A nanobody against a Corynebacterium DUF2218 protein

Our target is a DUF2218 domain-containing protein from Corynebacterium, and the sequence we use may be just one domain of it. The site lies mostly on beta strands and their neighboring loops, where hydrophobic side chains and threonines mix with charged residues.

The target sequence: MLYSHALVLTQRPARYGKQMAAHFAHKLETSWDGEMGTLLFVGRGKDCDDPRFAYEGTAVVTMTCVEQGLDIVIDAPEELLSRFEGVVVRHLVRFGASEDLAVTFEQKQRAE

The starting nanobody: EVQLVESGGGLVQPGGSLRLSCAASGSLHRVVLSAWYRQAPGKGRELVAGILSAGKKVYADSVKGRFTISRDNAKNTLYLQMNSLRPEDTAVYYCAFYDHPARRPLVESYWGQGTLVTVSS

Here is the predicted structure of the unmutated complex.
Amino acid sequence: MLYSHALVLTQRPARYGKQMAAHFAHKLETSWDGEMGTLLFVGRGKDCDDPRFAYEGTAVVTMTCVEQGLDIVIDAPEELLSRFEGVVVRHLVRFGASEDLAVTFEQKQRAE
Amino acid sequence: EVQLVESGGGLVQPGGSLRLSCAASGSLHRVVLSAWYRQAPGKGRELVAGILSAGKKVYADSVKGRFTISRDNAKNTLYLQMNSLRPEDTAVYYCAFYDHPARRPLVESYWGQGTLVTVSS
Repeated sequence: MLYSHALVLTQRPARYGKQMAAHFAHKLETSWDGEMGTLLFVGRGKDCDDPRFAYEGTAVVTMTCVEQGLDIVIDAPEELLSRFEGVVVRHLVRFGASEDLAVTFEQKQRAE
Repeated sequence: EVQLVESGGGLVQPGGSLRLSCAASGSLHRVVLSAWYRQAPGKGRELVAGILSAGKKVYADSVKGRFTISRDNAKNTLYLQMNSLRPEDTAVYYCAFYDHPARRPLVESYWGQGTLVTVSS
């Protein structure tokens, strides 16, 4: 099963994790505890009037503060991975523009 | 390795109730989401209900007021109480745990094999 992974190098991982959770809290179920958080993207079907939810399936984005920065995992149906990589990249690059934050995802197979 | 075993599925008439159980065995460390998904024939897998860290519960609009998710931490078991069942609830139901293991930096997802719920007269 594929997942997407990025390690975002920064001295401020908690700031960006909190900012991501706060940004999406009005539209999604989110959590942030100071070190780890989740964004829960639930599709409402391809016929949904709101294009932000016009897809099938669910993406679970987890963000974890680690020594080198912010570790991000996207668990989603394979056809949605690139979509939510894009969502995360666009928001974090904008939020981290002052330090030229770079976000690069790799798609990986889970062991088992 | 974490193993998830669902039970409680079956055939029930519209308006009936079922309680699904998902027993987790193995080493879970810090669960960030525990959830029930379902997949009807020919459709994608959809989130039915979930418990986020710190206990926040979420429900699909189609099941709100009818389904209740709960977790027994002592037994490491996730439940879904399904009341007022409808034919459109017919699906294979899967439990999933998203866990941050103690010895690895990445969140892992674990899935059960599924339990069939059929709502039909």

Residues are numbered sequentially along each chain, without an antibody numbering scheme. Every structure and binding effect here comes from calculation, and none has been measured.

At the start, the binder's CDR1 lies against target Asp33, Met36 and Val60, and CDR2 meets Glu29, Thr30, Thr38 and Leu40. CDR3 stretches from target Met36 across to Tyr3, Asp75 and Arg110, while the framework touches Leu40 and Thr58. We compare each mutant with its parent, the best design up to that point.

We begin in CDR3 with S109N, which is predicted to be advantageous. The binder's serine hydrogen-bonds to target Asp75. Asparagine keeps that bond and also rests against target Arg110, so the longer neutral side chain probably helps by reaching both. This mutant becomes the parent.

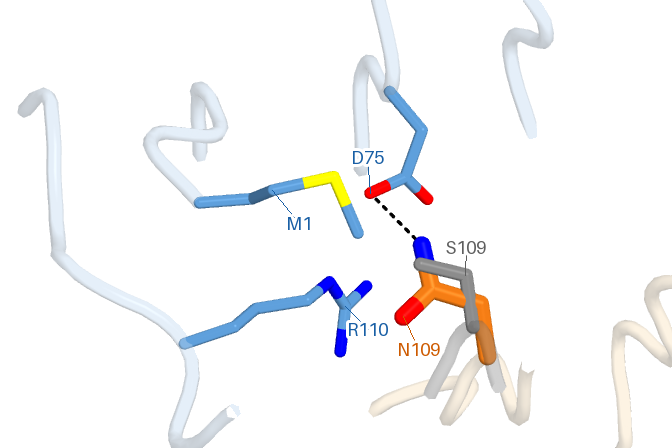
S109N with target Met1, Asp75 and Arg110, showing the old side chain in gray, the new one in orange and target residues in blue. The close-ups each come from a single predicted structure, whose polar contacts are dashed; the discussion ignores those that don't recur across predictions.

Next door, E108Y is strongly disfavored by the calculation. The binder's glutamate forms a salt bridge with target Arg110, whereas tyrosine only grazes it. Binder Asn109 picks up a hydrogen bond to that arginine, but this appears to be a poor substitute for the charge pair.

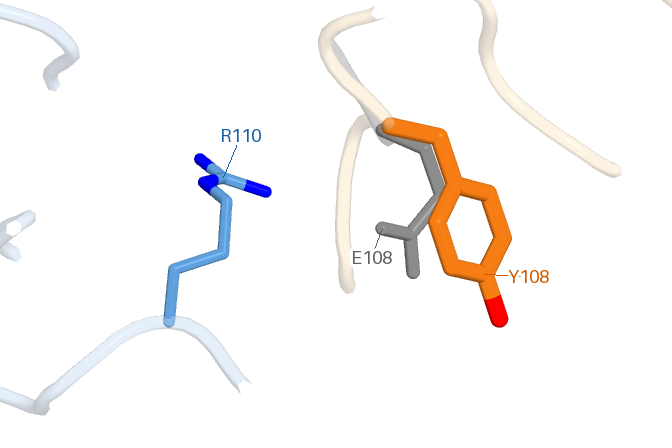
E108Y with target Arg110.

L106R, also in CDR3, is expected to give a weaker binder. Leucine sits against target Tyr3. Arginine extends to His5 and Val73 as well, but brings its positive charge near target Lys108. Elsewhere, binder Tyr98 and Asn109 gain hydrogen bonds, Val107 loses its backbone bond to target Arg110, and CDR2 contacts shift. Repulsion or the lost bond could be the cost, and we keep the parent.

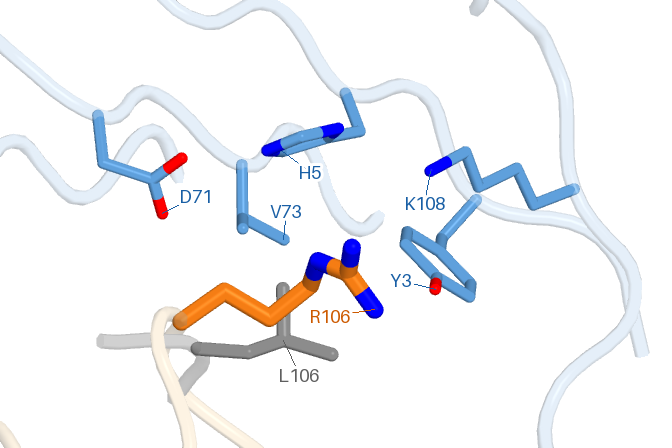
L106R with target Tyr3, His5, Asp71, Val73 and Lys108.

The double change R30I/E108D is predicted to be severely damaging. In CDR1, isoleucine retains the contact with target Met36 but gives up arginine's salt bridges to Asp33 and Glu35. In CDR3, aspartate keeps the negative charge, yet seems too short to pair with target Arg110. We cannot divide the loss between the two changes.

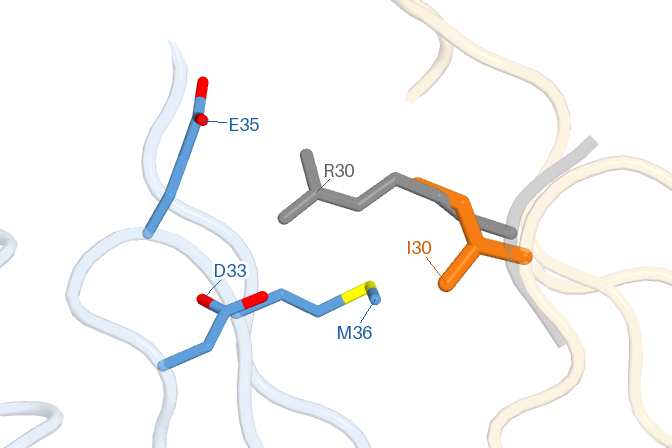
R30I with target Asp33, Glu35 and Met36.

With N109D, we expect a much weaker binder. The parent's asparagine bonds to target Asp75 and lies against Arg110, but the mutant cannot be placed reliably on the target. Aspartate has nearly the same shape, so the likely trouble is chemical: a hydrogen-bond donor gives way to a negative charge facing another carboxylate.

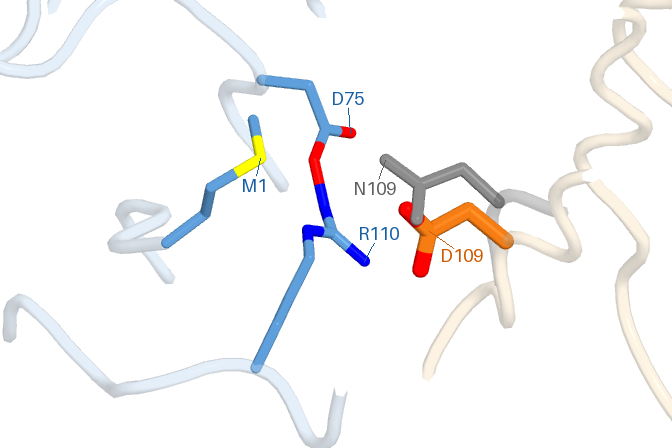
N109D with target Met1, Asp75 and Arg110.

The calculation heavily disfavors R30L/Y98N. It finds no convincing arrangement of the complex, so we can only consider what is removed. Leucine cannot reproduce the salt bridges from binder Arg30 to target Asp33 and Glu35, and asparagine lacks the ring that CDR3's Tyr98 lays on target Val60 and Asp75. Either or both could matter.

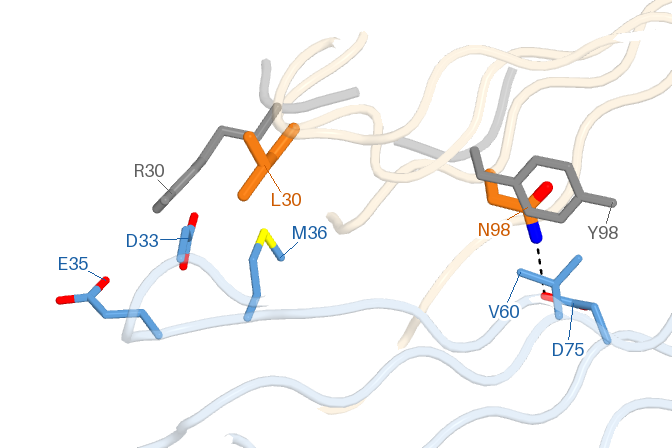
R30L/Y98N with target Asp33, Glu35, Met36, Val60 and Asp75.

V107F, in CDR3, is predicted to be very damaging. Valine rests on target Thr62 while its backbone hydrogen-bonds to Arg110. Phenylalanine loses both interactions and lies against Val73, Asp75 and Arg110 instead. Binder Arg104 gains a salt bridge to target Asp71 and Leu106 finds new neighbors, while framework Leu47 leaves target Thr58. The bulky ring seems to push the loop out of its preferred position.

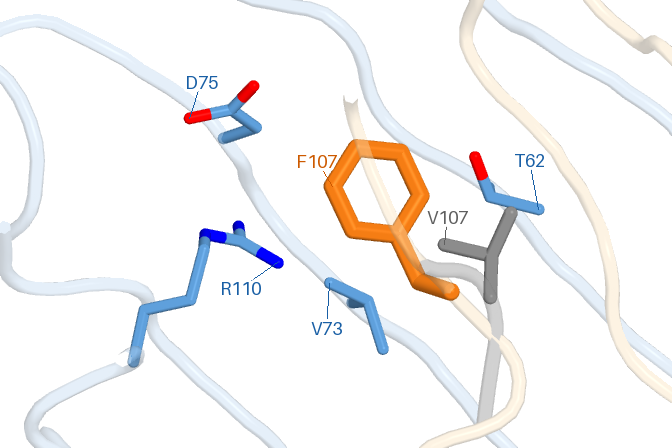
V107F with target Thr62, Val73, Asp75 and Arg110.

Moving to CDR2, the L52Y mutant is expected to bind far more weakly. Leucine fits against target Glu29, Thr30 and Thr38, while tyrosine yields no trustworthy model of the complex. Its length or its hydroxyl may be hard to accommodate, but we have no contacts to confirm that.

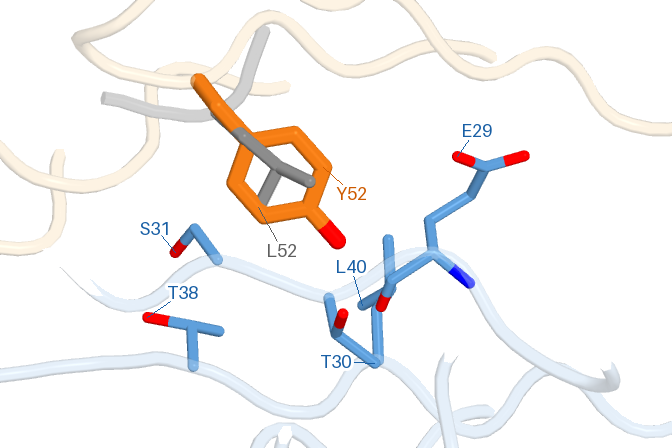
L52Y, laid onto the parent's pose, with target Glu29, Thr30, Ser31, Thr38 and Leu40.

V32A, in CDR1, is favored by the calculation. Valine only brushes target Met36, Thr38 and Thr62, and alanine stays in faint contact with the threonines. Farther away, binder Asn109 gains a hydrogen bond to target Arg110. A smaller side chain may let the surfaces settle together, though the local contacts do not explain the gain. The parent now carries V32A/S109N.

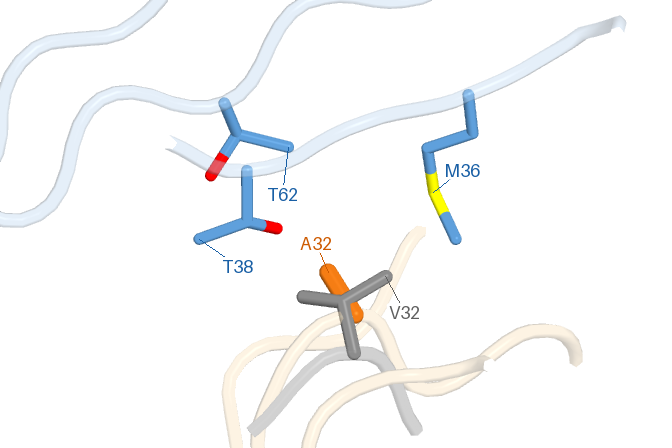
V32A with target Met36, Thr38 and Thr62.

R30K is predicted to be tolerated, with little difference from the parent. Lysine preserves the salt bridge to target Asp33 and the contact with Met36, but drops the bridge to Glu35. That suggests the Glu35 pairing is dispensable while the others hold. With no clear gain, we retain arginine.

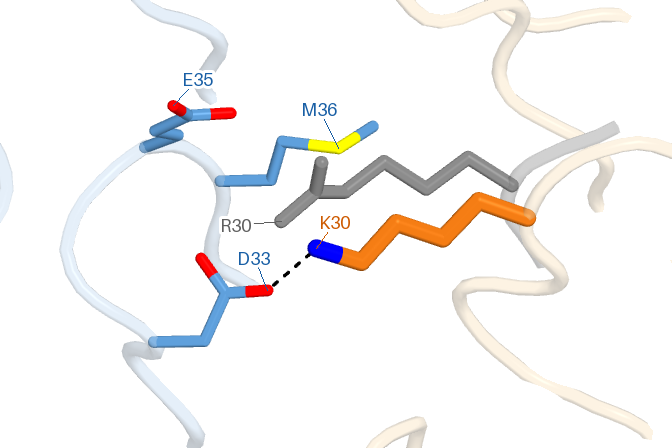
R30K with target Asp33, Glu35 and Met36.

On this newer parent, E108Y is again expected to give a far weaker binder. Tyrosine forfeits the salt bridge and hardly reaches target Arg110, and binder Asn109 also stops resting against that residue. The same result in both backgrounds argues that glutamate's charge pair matters.

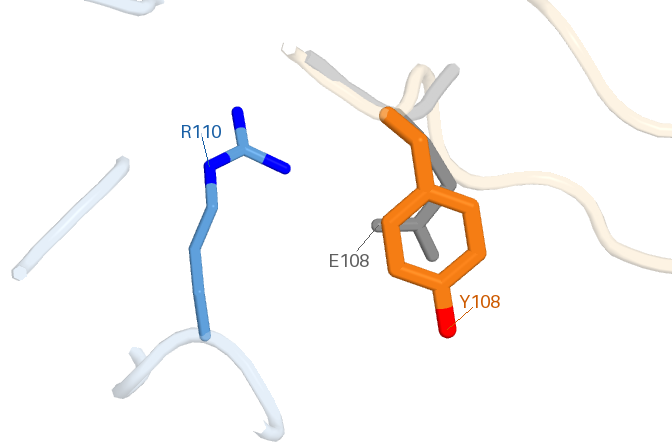
E108Y in the newer parent, with target Arg110.

The calculation is indifferent to A54D in CDR2. Alanine has no lasting contact with the target, and aspartate only skims its Thr30 and Ser31. Binder Lys56 loses its salt bridge to target Glu29 without an evident penalty, so that pair may contribute little. The change is not kept.

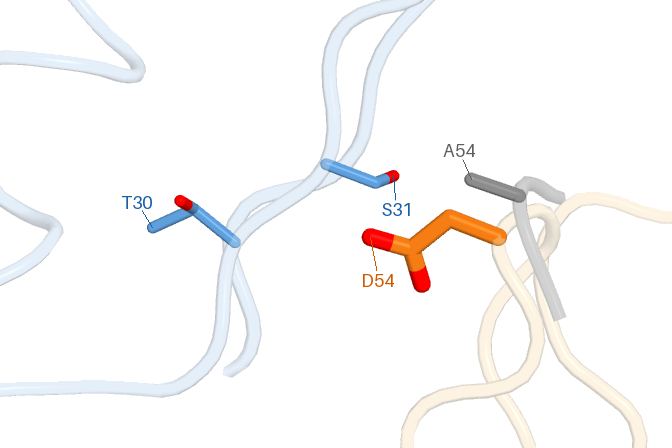
A54D with target Thr30 and Ser31.

For P105Y in CDR3, predicted binding is essentially unchanged. Proline lightly touches target Val66 and Asp71, and tyrosine just grazes Asp71. The position seems to lie at the rim, where a large ring finds little to do, and proline stays.

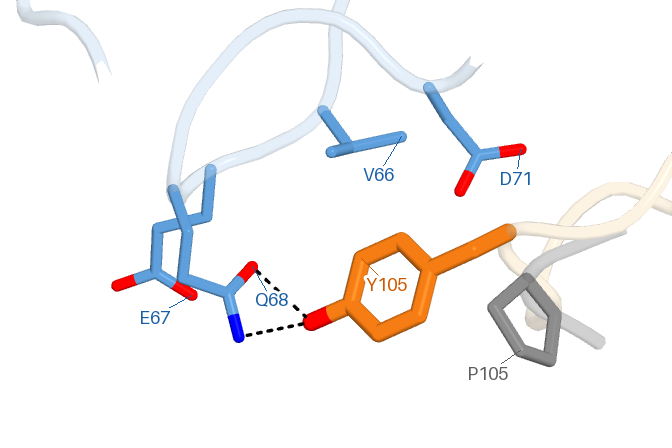
P105Y with target Val66, Glu67, Gln68 and Asp71.

Back in CDR2, L52E is predicted to do serious damage. Glutamate exchanges leucine's packing against target Glu29, Thr30 and Thr38 for a contact and hydrogen bond with Ser31. It also puts a negative charge near target Glu29, and binder Asn109 loses its bond to target Arg110. Repulsion and lost packing plausibly outweigh the new bond.

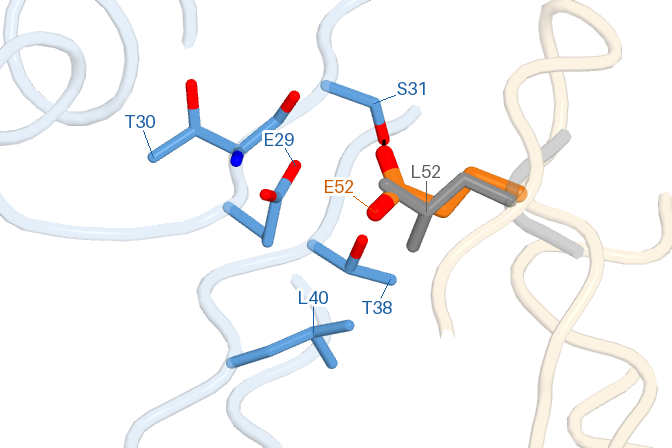
L52E with target Glu29, Thr30, Ser31, Thr38 and Leu40.

V107I comes out as tolerated in the prediction, about level with the parent. Isoleucine keeps valine's contact with target Thr62 and the backbone bond to Arg110, and adds a contact with Val73. Unlike phenylalanine, this modest, branched enlargement apparently fits, but it earns nothing and we keep valine.

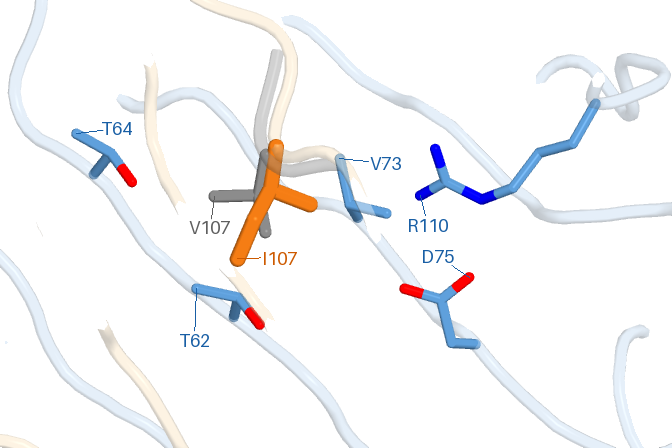
V107I with target Thr62, Thr64, Val73, Asp75 and Arg110.

The CDR2 mutant S53H is expected to bind about as well as its parent. Serine scarcely contacts target Ser31, whereas histidine hydrogen-bonds to Asp33 and lies against both it and Met36. These additions may only repay the cost of taking polar groups out of water. Serine remains.

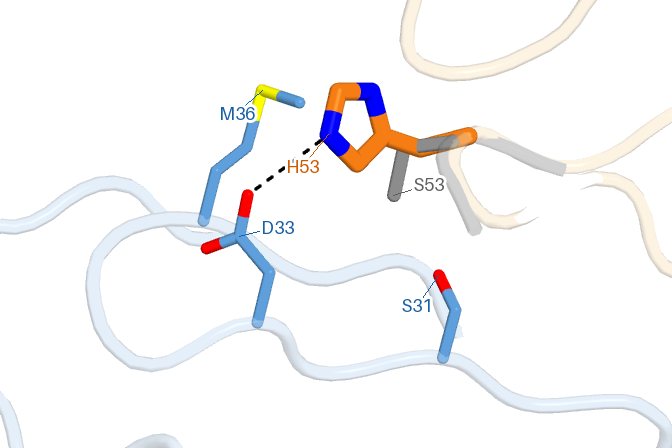
S53H with target Ser31, Asp33 and Met36.

Now consider L52F/L106R, which is expected to be a stronger binder. Phenylalanine keeps leucine's contacts with target Glu29, Thr30 and Thr38 and spreads onto Ser31 and Leu40. Arginine keeps the contacts with target Tyr3 and His5, reaches Val73 and hydrogen-bonds to His5, though it again sits near Lys108. Binder Ser53 gains a bond to target Asp33, while binder Leu47 and Val58 lose touch with target Thr58 and Leu40, respectively.

The broad nonpolar ring may suit this patch because it lacks tyrosine's hydroxyl and glutamate's charge. But L52F is never tested alone, and L106R alone is disfavored in an earlier parent, so the credit belongs to the pair. Both changes enter the parent.

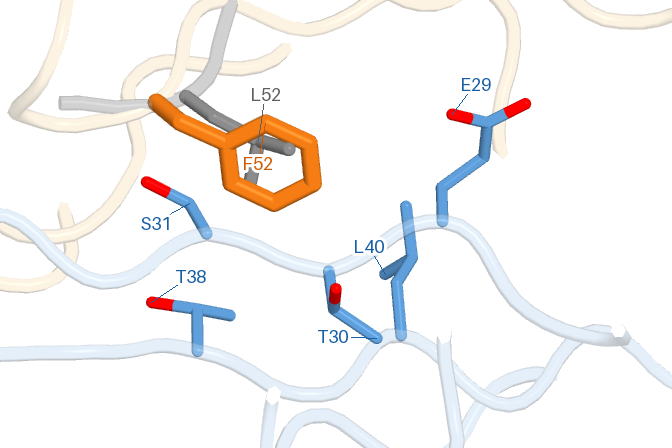
L52F with target Glu29, Thr30, Ser31, Thr38 and Leu40.

Y98L, in CDR3, is sharply disfavored by the calculation. Tyrosine covers target Val60 and Asp75, and with leucine there is no dependable model of the complex. This single change implicates the tyrosine directly. Hydrophobicity alone seems insufficient, and its ring, its hydroxyl or both may be needed.

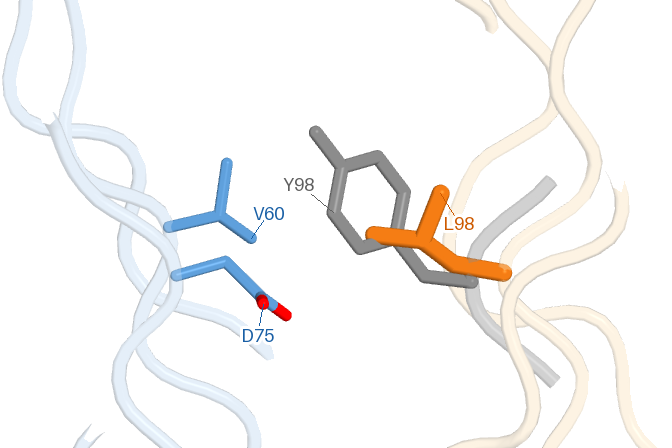
Y98L with target Val60 and Asp75.

S53N is predicted to be neutral. In this parent, serine already hydrogen-bonds to target Asp33, and asparagine does the same. Binder Asn109 gains some packing against target Asp75, with no clear benefit. One donor seems as good as the other, so the parent stands.

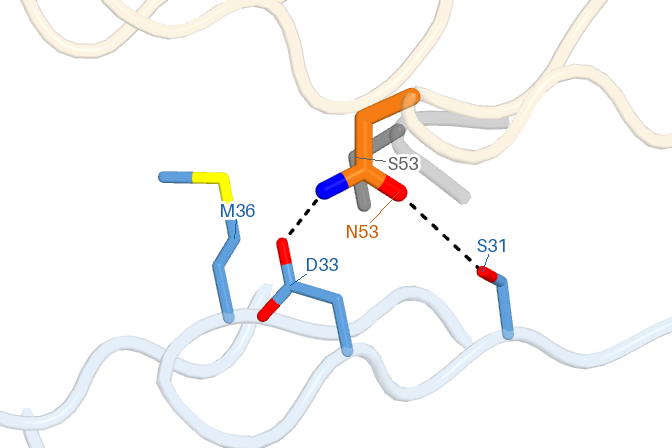
S53N with target Ser31, Asp33 and Met36.

The best design overall is therefore V32A/L52F/L106R/S109N. It is expected to be a much stronger binder than the starting nanobody, and its interface is modelled with confidence.

Its sequence: EVQLVESGGGLVQPGGSLRLSCAASGSLHRVALSAWYRQAPGKGRELVAGIFSAGKKVYADSVKGRFTISRDNAKNTLYLQMNSLRPEDTAVYYCAFYDHPARRPRVENYWGQGTLVTVSS

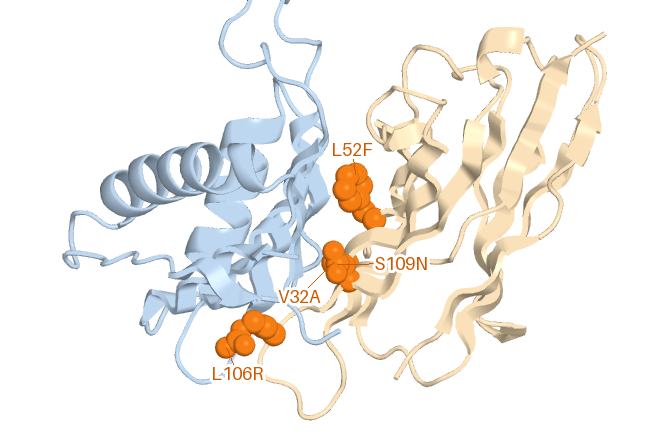
The final complex, with the target in pale blue, the binder in pale orange and side chains that differ from the start as orange spheres.

So what does this target want? The predictions place the clearest demands on CDR3. They favor tyrosine at binder position 98 over target Val60 and Asp75, and valine or isoleucine at 107, resting on target Thr62 with its backbone bonded to Arg110. Binder position 108 does best with glutamate, whose charge and reach suit target Arg110. At 109, they favor neutral asparagine, bridging target Asp75 and Arg110.

In CDR1, arginine or lysine at binder position 30 serves to pair with target Asp33, and small alanine is preferred to valine at 32. In CDR2, position 52 calls for a nonpolar side chain over the patch around target Thr38, with phenylalanine favored in combination with binder Arg106. Binder positions 53, 54 and 105 accept the alternatives tried, without predicted gain.

The calculations advise against acids at binder positions 52 and 109, which face target carboxylates, against tyrosine at 52 or 108, against phenylalanine at 107, and against replacing Tyr98 with leucine. Above all, they favor preserving the charge pair and backbone bond at target Arg110, since extra contacts elsewhere do not appear to make up for losing either.